Side-chain chemistry in a minibinder against a DUF4440 domain-containing protein

The starting design is an 80-residue minibinder that lays two helices against a DUF4440 domain-containing protein from Chloroflexota. All structures and binding effects described here are computed, and would need experiments to confirm them.

Target sequence, possibly one domain of the protein: MSADPNIDEIVHRHGKAIVSMDIGQIMTDLMPEAMTKLQQAAGGGAAVQIHSYELLGHTRDGEDEVYDVKYIGPQSFTVRARWRRFGSEWKIADADIIARD

Starting binder sequence: SLAELKRTLRIFKKTFKFLLKILYNHFIFTLKLIEKYAPGKNKKKEKKAAKKAYKINLKRAIAAYKRFKKEAIEAYEAEQ

Predicted structure:
């Protein structure tokens, strides 16, 4: 039984997409509700210069996989992303900015 | 439902515009960094590369957005 297991890989794929500005992959990973929330939280400037990302923590919460990811740049910030399985795919169902440098 | 489709398409459009703004700002800041820090003999080459990368990412983003719209509409039609 592997893996759902590819959730770590999918989270890394998302982080890489953010760093490389791969808008298609970024939108693919987000449920519409999460899209709305991140737009409201991001404001506009903080994500302009993301050079790398770092996984800070991972917690299982029921069926959800919750990852804290720090996006590193001139103004680093940490996102708590709640990943949920929809059929055969994992998508971000909710996200919060939990820290700003 | 049609209402759900309209809401989903509105969310996709807003998200796409937001991400394009970020992509453009990233490009502009890259140009500023090149102007400030790159050796003078390399500035033109590095700016050209940054512009090319921006154009490629923009084209890919537009294609992805069109795909998302098509998929949302198709899902709605299949539900009818």
């Amino acid at each position: 039984m592997s893996a759902d297991p590819n959730i770590d890989e999918i989270v890394h794929r998302h982080g890489k997409a953010i760093v490389s500005m791969d808008i298609g992959q970024i939108m693919t990973d987000l449920m519409p509700e999460a899209m709305t929330k991140l737009q409201q939280a991001a404001g506009g400037g903080a994500a302009v210069q993301i050079h790398s990302y770092e996984l800070l923590g991972h917690t299982r919460d029921g069926e959800d996989e919750v990852y804290d990811v720090k996006y590193i740049g001139p103004q680093s910030f940490t996102v708590r992303a709640r990943w949920r399985r929809f059929g055969s795919e994992w998508k971000i169902a909710d996200a919060d900015i939990i820290a700003r440098d | 439902s049609l209402a759900e489709l309209k809401r989903t398409l509105r969310i996709f459009k807003k998200t796409f515009k937001f991400l394009l703004k970020i992509l453009y700002n990233h490009f502009i800041f890259t140009l500023k960094l090149i102007e400030k820090y790159a050796p003078g003999k390399n500035k033109k080459k590095e700016k050209k590369a940054a512009k090319k990368a921006y154009k490629i990412n923009l084209k890919r983003a537009i294609a992805a957005y069109k795909r998302f719209k098509k998929e949302a509409i198709e899902a709605y039609e299949a539900e009818q």

Target residues are always labelled as such, and all others belong to the binder. Along helix 1, I11, F12 and T15 gather around target M35, while F16, L19, I22, L23 and H26 cover a hydrophobic patch formed by target M21, I23 and M27. F18 rests on target Q39 and A42, and F29 on target Q49. Helix 2 sets A61 against target I23, and F68 against target M27 and T28. Salt bridges join R7 to target E33 and R60 to target D22, and T15 hydrogen-bonds to target Q39.

Each variant is built on, and compared with, the working design, meaning the best so far. Its mutations carry forward only if it improves on that design.

1. F18S+F68H replaces two aromatic rings, one lying on target Q39 and A42, the other on target M27 and T28. With both mutations in place, the binder is predicted to underperform the working design by a wide margin. S18 makes no lasting contact, while H68 keeps both neighbours and hydrogen-bonds to their backbone. Lost hydrophobic surface is a likely cause, though the cost cannot be divided between the two sites.

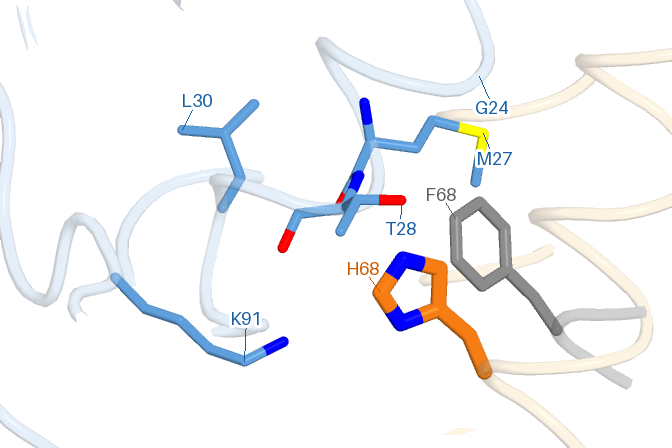
F68H beside target M27 and T28, with the old side chain in gray, the new one in orange and target residues in blue. Only one of the repeated predictions is pictured each time, with dashes for its possible hydrogen bonds; some don't hold up in repeat predictions, and the text doesn't count them.

2. I11H changes an isoleucine that sits against target P32 and M35. Relative to the working design, it is predicted to bind far worse. H11 keeps target P32 and hydrogen-bonds to target T36, but both it and F12 lose target M35, and L23 loses target I23. A new hydrogen bond apparently cannot compensate for uncovering the methionine.

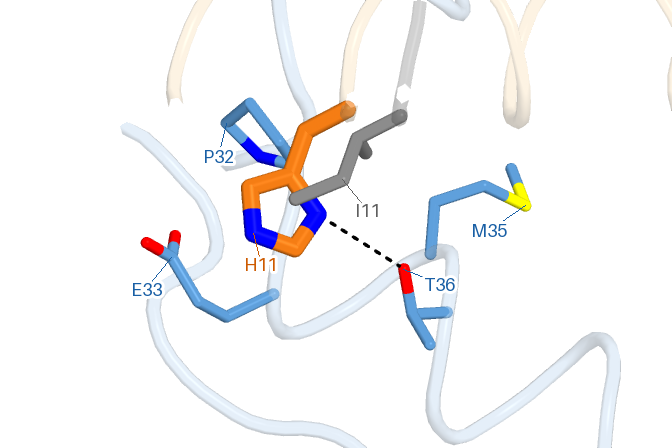
I11H beside target P32, M35 and T36.

3. R7H+L20I alters the arginine paired with target E33 and a leucine that only grazes target I23. For this pair, the model expects binding to hold about level. H7 has no stable partner, and I20 remains marginal. The salt bridge seems to contribute little, as is common for ion pairs exposed to water.

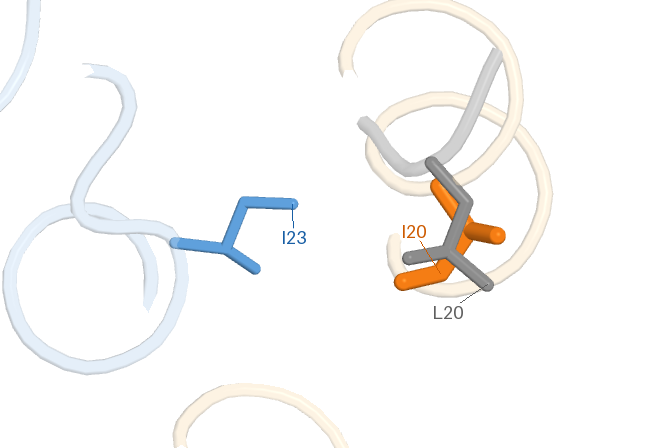
L20I beside target I23.

4. F18L puts a smaller, branched side chain in place of the ring on target Q39 and A42. Per the model, it probably boosts affinity, and it joins the working design. L18 contacts target L38 and A42. Elsewhere, K14 and the backbone of I11 engage target Q39, and F16 reaches target I23. Leucine may let helix 1 settle more closely while keeping the site hydrophobic.

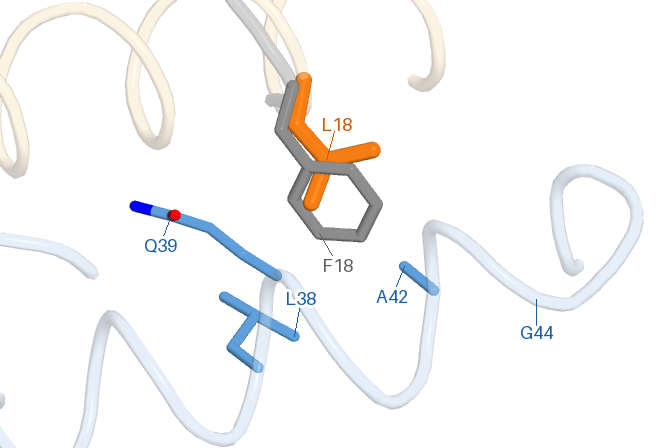
F18L beside target L38, Q39 and A42.

5. F12Y+L20K adds a hydroxyl to the ring on target M27 and M35, and a charge at the fringe of target I23. The variant is expected to show stronger binding than the working design, and both mutations are kept. Y12 contacts target M35, while K20 stays peripheral. L18 trades target L38 for target G43, L19 picks up target L38, I22 moves from target M21 to target G45, and F16 loses target I23. The benefit may come from this shift toward the target's glycine-rich loop, but neither mutation can be credited alone.

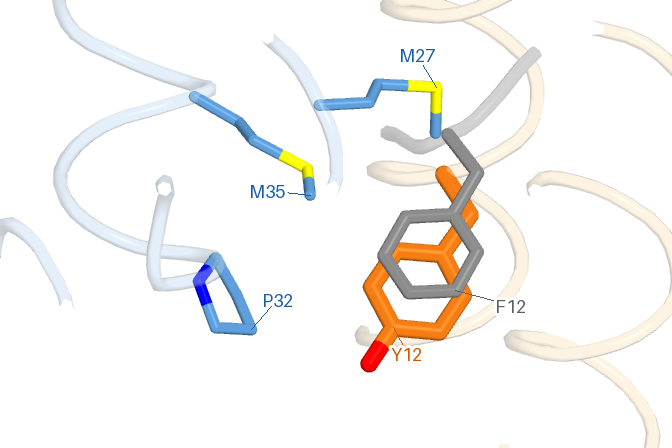
F12Y beside target M27, P32 and M35.

6. L19R places a charge where leucine nestles among target I23, M27 and L38. Carrying it, the binder is severely impaired in predicted binding compared with the working design. The model finds no reliable placement for the binder, so new contacts cannot be assigned. The likely problem is the cost of stripping water from arginine in a hydrophobic site.

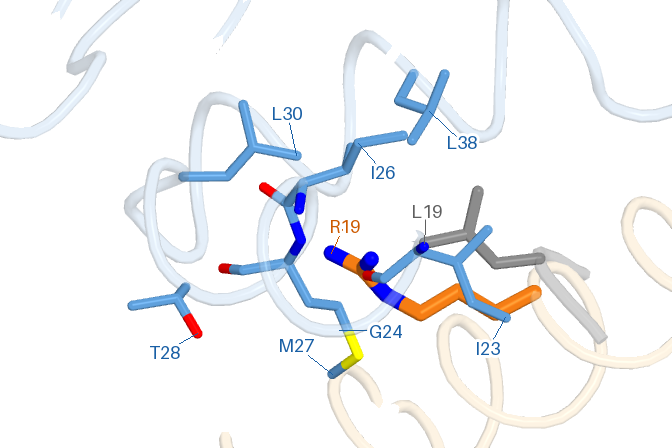
L19R laid onto the earlier design's pose, near target I23, M27 and L38.

7. L23Y+F68Y introduces tyrosines for the leucine on target M21 and I23 and the phenylalanine on target M27 and T28. With these in place, the binder is predicted to fall far short of the working design. Y23 keeps both partners, Y68 keeps only target M27, and N57 loses its hydrogen bonds to the backbone of target S20 and M21. Although F16 regains target I23, the added bulk may displace helix 2.

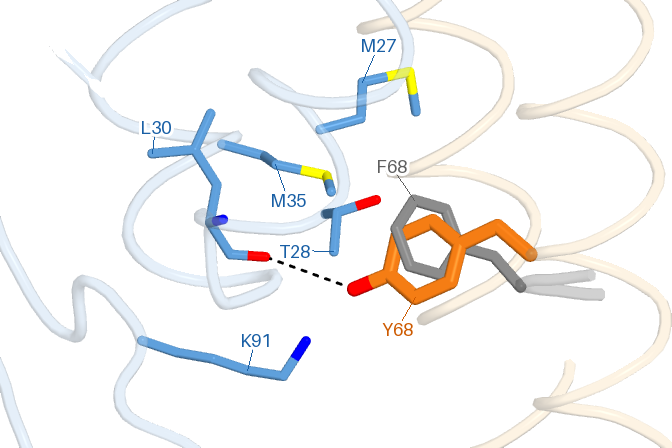
F68Y beside target M27, T28 and M35.

8. L18F+F29S restores the ring where leucine touches target Q39, A42 and G43, and removes the ring lying on target Q49. Relative to the working design, the pair is predicted to bind worse. S29 and T30 hydrogen-bond to target Q49, and H26 and L33 also close around it. F18 exchanges target G43 for target L38, and the backbone of I11 loses its bond to target Q39. The gains at one end of helix 1 seem too small to offset the disturbance further back.

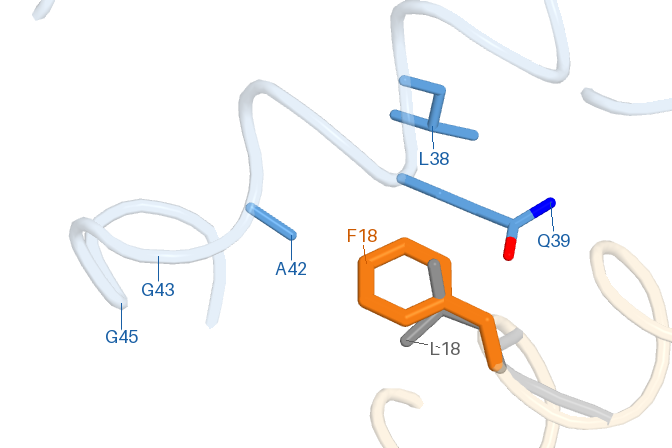
L18F beside target L38, Q39, A42 and G43.

9. H26Y+L33Y changes the histidine on target M21 and a leucine with no persistent target contact. For this pair, the model expects binding to fall sharply. Y26 only brushes target M21, A47 and V48, and Y33 finds no partner. I22 gains target M21, but helix 2 loses the links from N57, A64 and R67 to the target's M21 backbone, G24 and T28 respectively. A larger ring at position 26 may lever that helix away, though it is not tested alone.

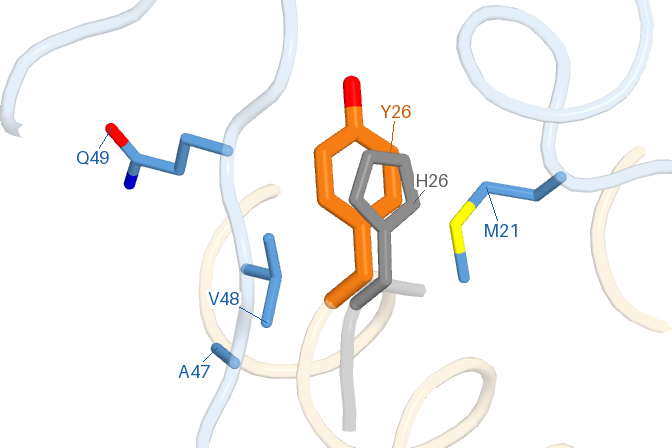
H26Y beside target M21, A47, V48 and Q49.

10. L18F, now alone, replaces the leucine against target Q39, A42 and G43. Per the model, it probably lowers affinity a great deal. F18 again touches target L38, Q39 and A42, while I11 loses its backbone bond to target Q39 and I22 leaves target G45. This agrees with variant 4 in suggesting that the ring is too bulky here. It also implies that F29S softens the loss in variant 8.

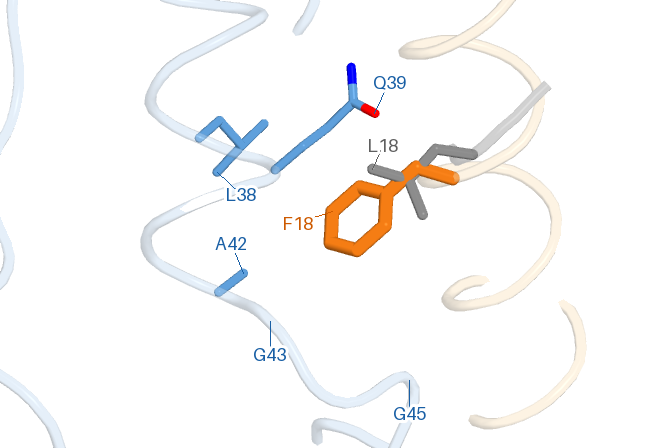
L18F beside target Q39, A42, G43 and G45.

11. L19F+F68Y enlarges the leucine among target I23, M27 and L38 and the ring on target M27 and T28. The variant is expected to show much weaker binding than the working design. Yet F19 adds target I26 and L30, and Y68 adds target M35 along with hydrogen bonds to the backbone of target M27 and T28. L18 shifts from target G43 to target L38. These contacts do not explain the loss, although F68Y is shared with variant 7.

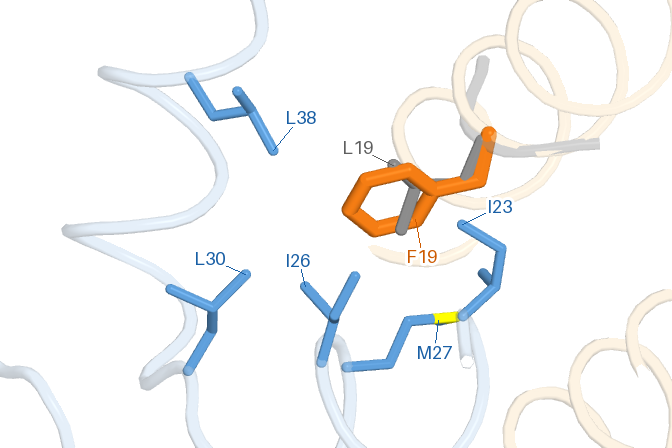
L19F among target I23, I26, M27, L30 and L38.

12. L23R+F68V puts a charge on the position covering target M21 and I23, and shrinks the one covering target M27 and T28. Carrying both, the binder has poorer predicted binding than the working design. R23 keeps its neighbours, presumably through its hydrocarbon stem, but V68 scarcely reaches target M27. Among other shifts, L19 leaves target M27 and L38 for target I26. Thinner coverage of target M27 is a plausible cause.

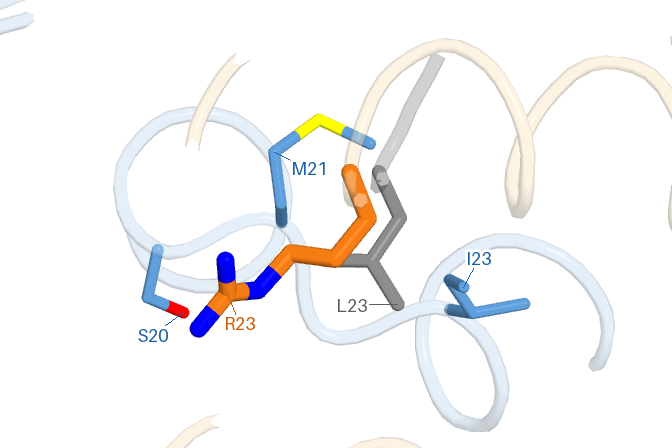
L23R beside target S20, M21 and I23.

13. L19K+I22V changes the leucine on target I23, M27 and L38 and trims the isoleucine on target G45. With these mutations, the binder is predicted to trail far behind the working design. No dependable bound arrangement emerges. The parallel with L19R points to a buried charge at position 19, though I22V may contribute.

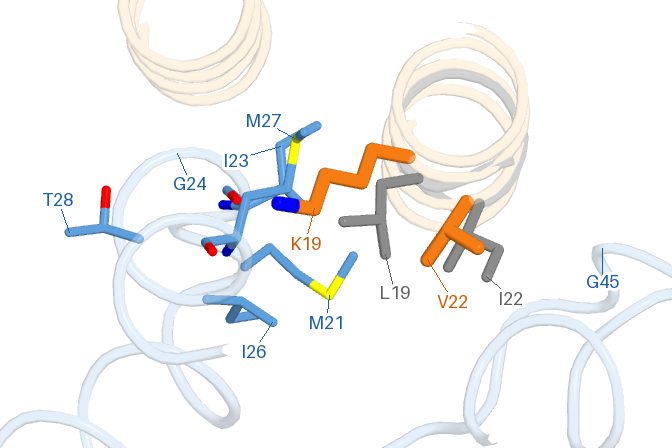
L19K+I22V laid onto the earlier design's pose, near target M21, I23, M27 and G45.

14. F29L+F68L substitutes leucine for the helix 1 ring on target Q49 and the helix 2 ring on target M27 and T28. Relative to the working design, the pair is predicted to bind better, and both mutations carry forward. L29 touches target A47 as well as Q49, while L68 retains only target M27. Leucine may fit these sites more easily than a rigid ring while reaching further than valine, but the separate effects are unknown.

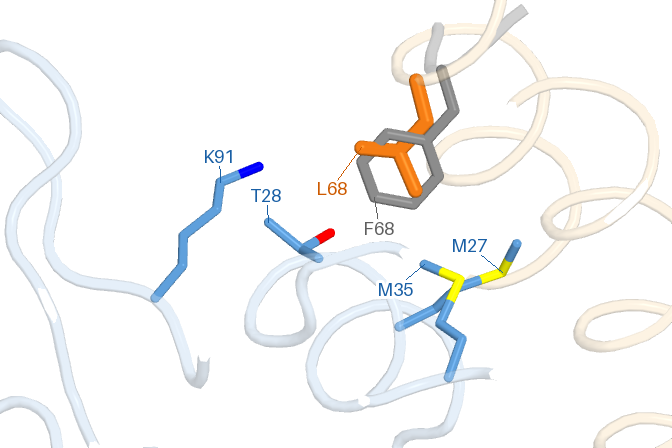
F68L beside target M27, T28 and M35.

15. Y65N replaces a helix 2 tyrosine that only skims target M27. For this mutation, the model expects binding to stay about the same. N65 is just as peripheral. Tolerance of so large a change in size suggests that this position does little at the interface.

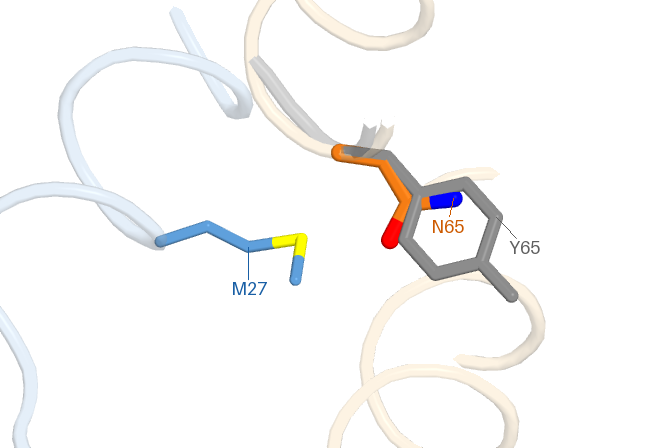
Y65N beside target M27.

16. L19F, this time alone, enlarges the leucine among target I23, M27 and L38. Per the model, it probably leaves affinity about unchanged, so L19 stays. F19 adds target I26 and L30, and Y12 reaches target P32, while L18 loses target G43. The site appears to accept a larger hydrophobic group without rewarding it. This casts suspicion on F68Y in variant 11, although the background now differs at positions 29 and 68.

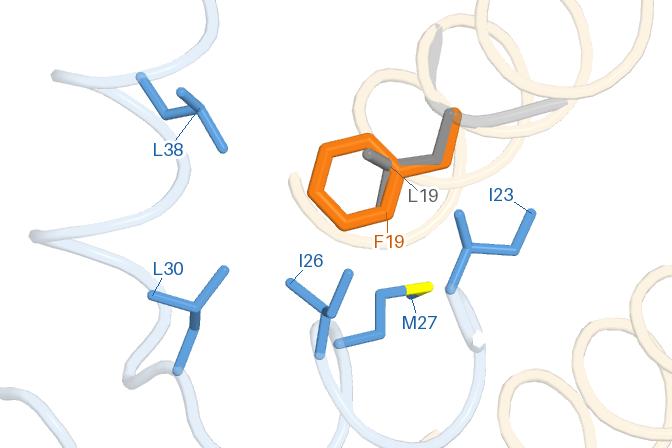
L19F beside target I23, I26, M27, L30 and L38.

17. R67M+L68F changes the arginine that hydrogen-bonds to target T28 and the adjacent leucine on target M27. The variant is expected to show weaker binding than the working design. M67 has no stable contact, F68 touches target M27 and T28, and L18 gains target L38. Either the lost hydrogen bond or the restored ring could be responsible, and the latter would fit variant 14.

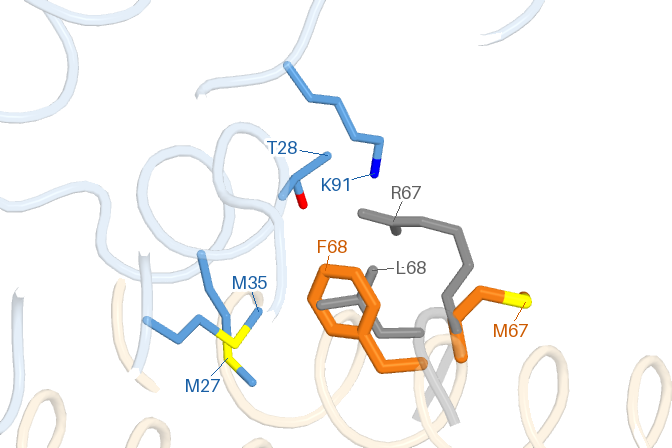
R67M+L68F beside target M27, T28 and M35.

18. H26N+R67K alters the histidine on target M21 and the arginine bonded to target T28. Carrying both, the binder is essentially unchanged in predicted binding, and neither mutation is kept. N26 holds target M21, adds target A47 and V48, and hydrogen-bonds to the latter's backbone. K67 loses target T28. A gain and a loss may cancel, or both may be minor.

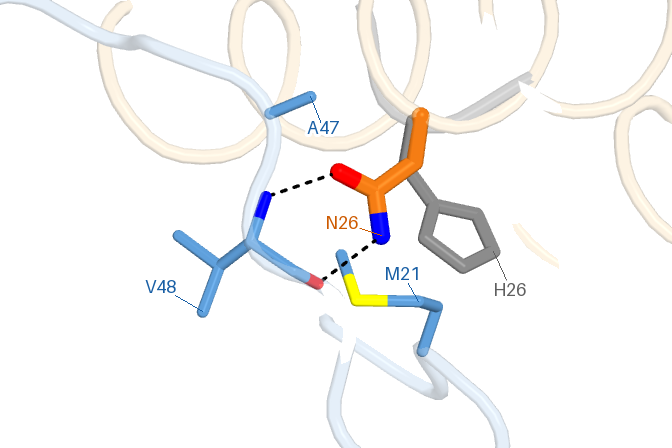
H26N beside target M21, A47 and V48.

19. H26I+L68M replaces the histidine on target M21 and the leucine on target M27. With this pair in place, the binder is predicted to underperform the working design. Both new residues keep those partners, with I26 adding target Q49 and M68 adding target T28. F16 and I22 also gain contacts, but L18 leaves target G43, and K21 loses target G44 and G45. Weaker engagement of the glycine-rich loop may outweigh the extra packing.

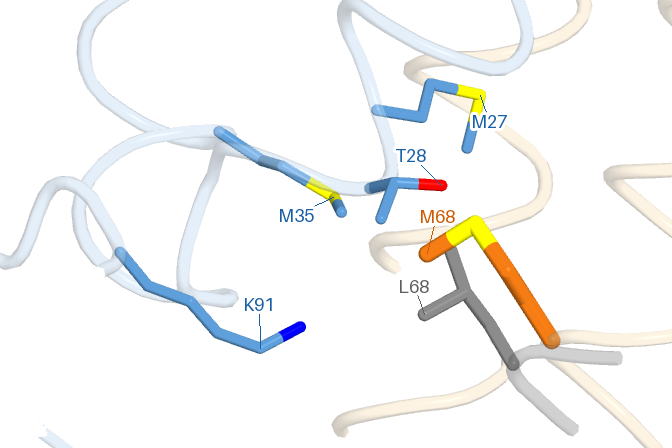
L68M beside target M27, T28 and M35.

The best design overall is variant 14, which carries F12Y+F18L+L20K+F29L+F68L relative to the start. It is predicted to bind far better than the starting design, and its interface is modelled with confidence.

Final binder sequence: SLAELKRTLRIYKKTFKLLKKILYNHFILTLKLIEKYAPGKNKKKEKKAAKKAYKINLKRAIAAYKRLKKEAIEAYEAEQ

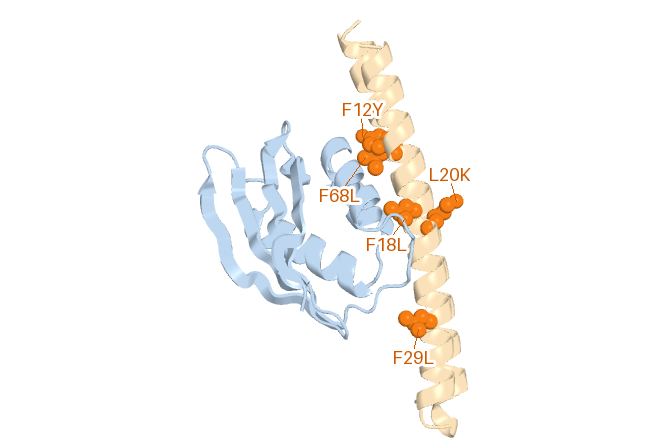
The whole final complex, with the target in pale blue, the binder in pale orange and side chains that differ from the start as orange spheres.

Against this target, the predictions favor well-fitted hydrophobic cover over target M21, I23, M27, M35 and L38, supplied mainly by I11, Y12, T15, F16, L19, L23 and L68. Position 19 calls for a nonpolar side chain, with leucine and phenylalanine comparable in the final background, and position 11 prefers isoleucine to histidine. Leucine is clearly favored over phenylalanine at 18. The support for leucine at 29 and 68, and for Y12 and K20, comes only from paired mutations.

Around this core, the favored design follows the target's loop from G43 to Q49, using the binder's L18, K21, I22, N25 and L29. Polar links run from T15 to target Q39, from N57 to the backbone of target S20 and M21, from R60 to target D22, and from R67 to target T28. Position 26 seems suited to a compact polar residue such as histidine or asparagine, while positions 7, 20 and 65 appear tolerant of change.

The predictions argue against a positive charge at 19 and a phenyl ring at 18 and, less directly, against tyrosine at 23, 26 or 68 and very small side chains at 18 or 68. Extra contacts at a mutated site do not ensure better predicted binding. The side chains favored are those that appear to fit while leaving both helices seated.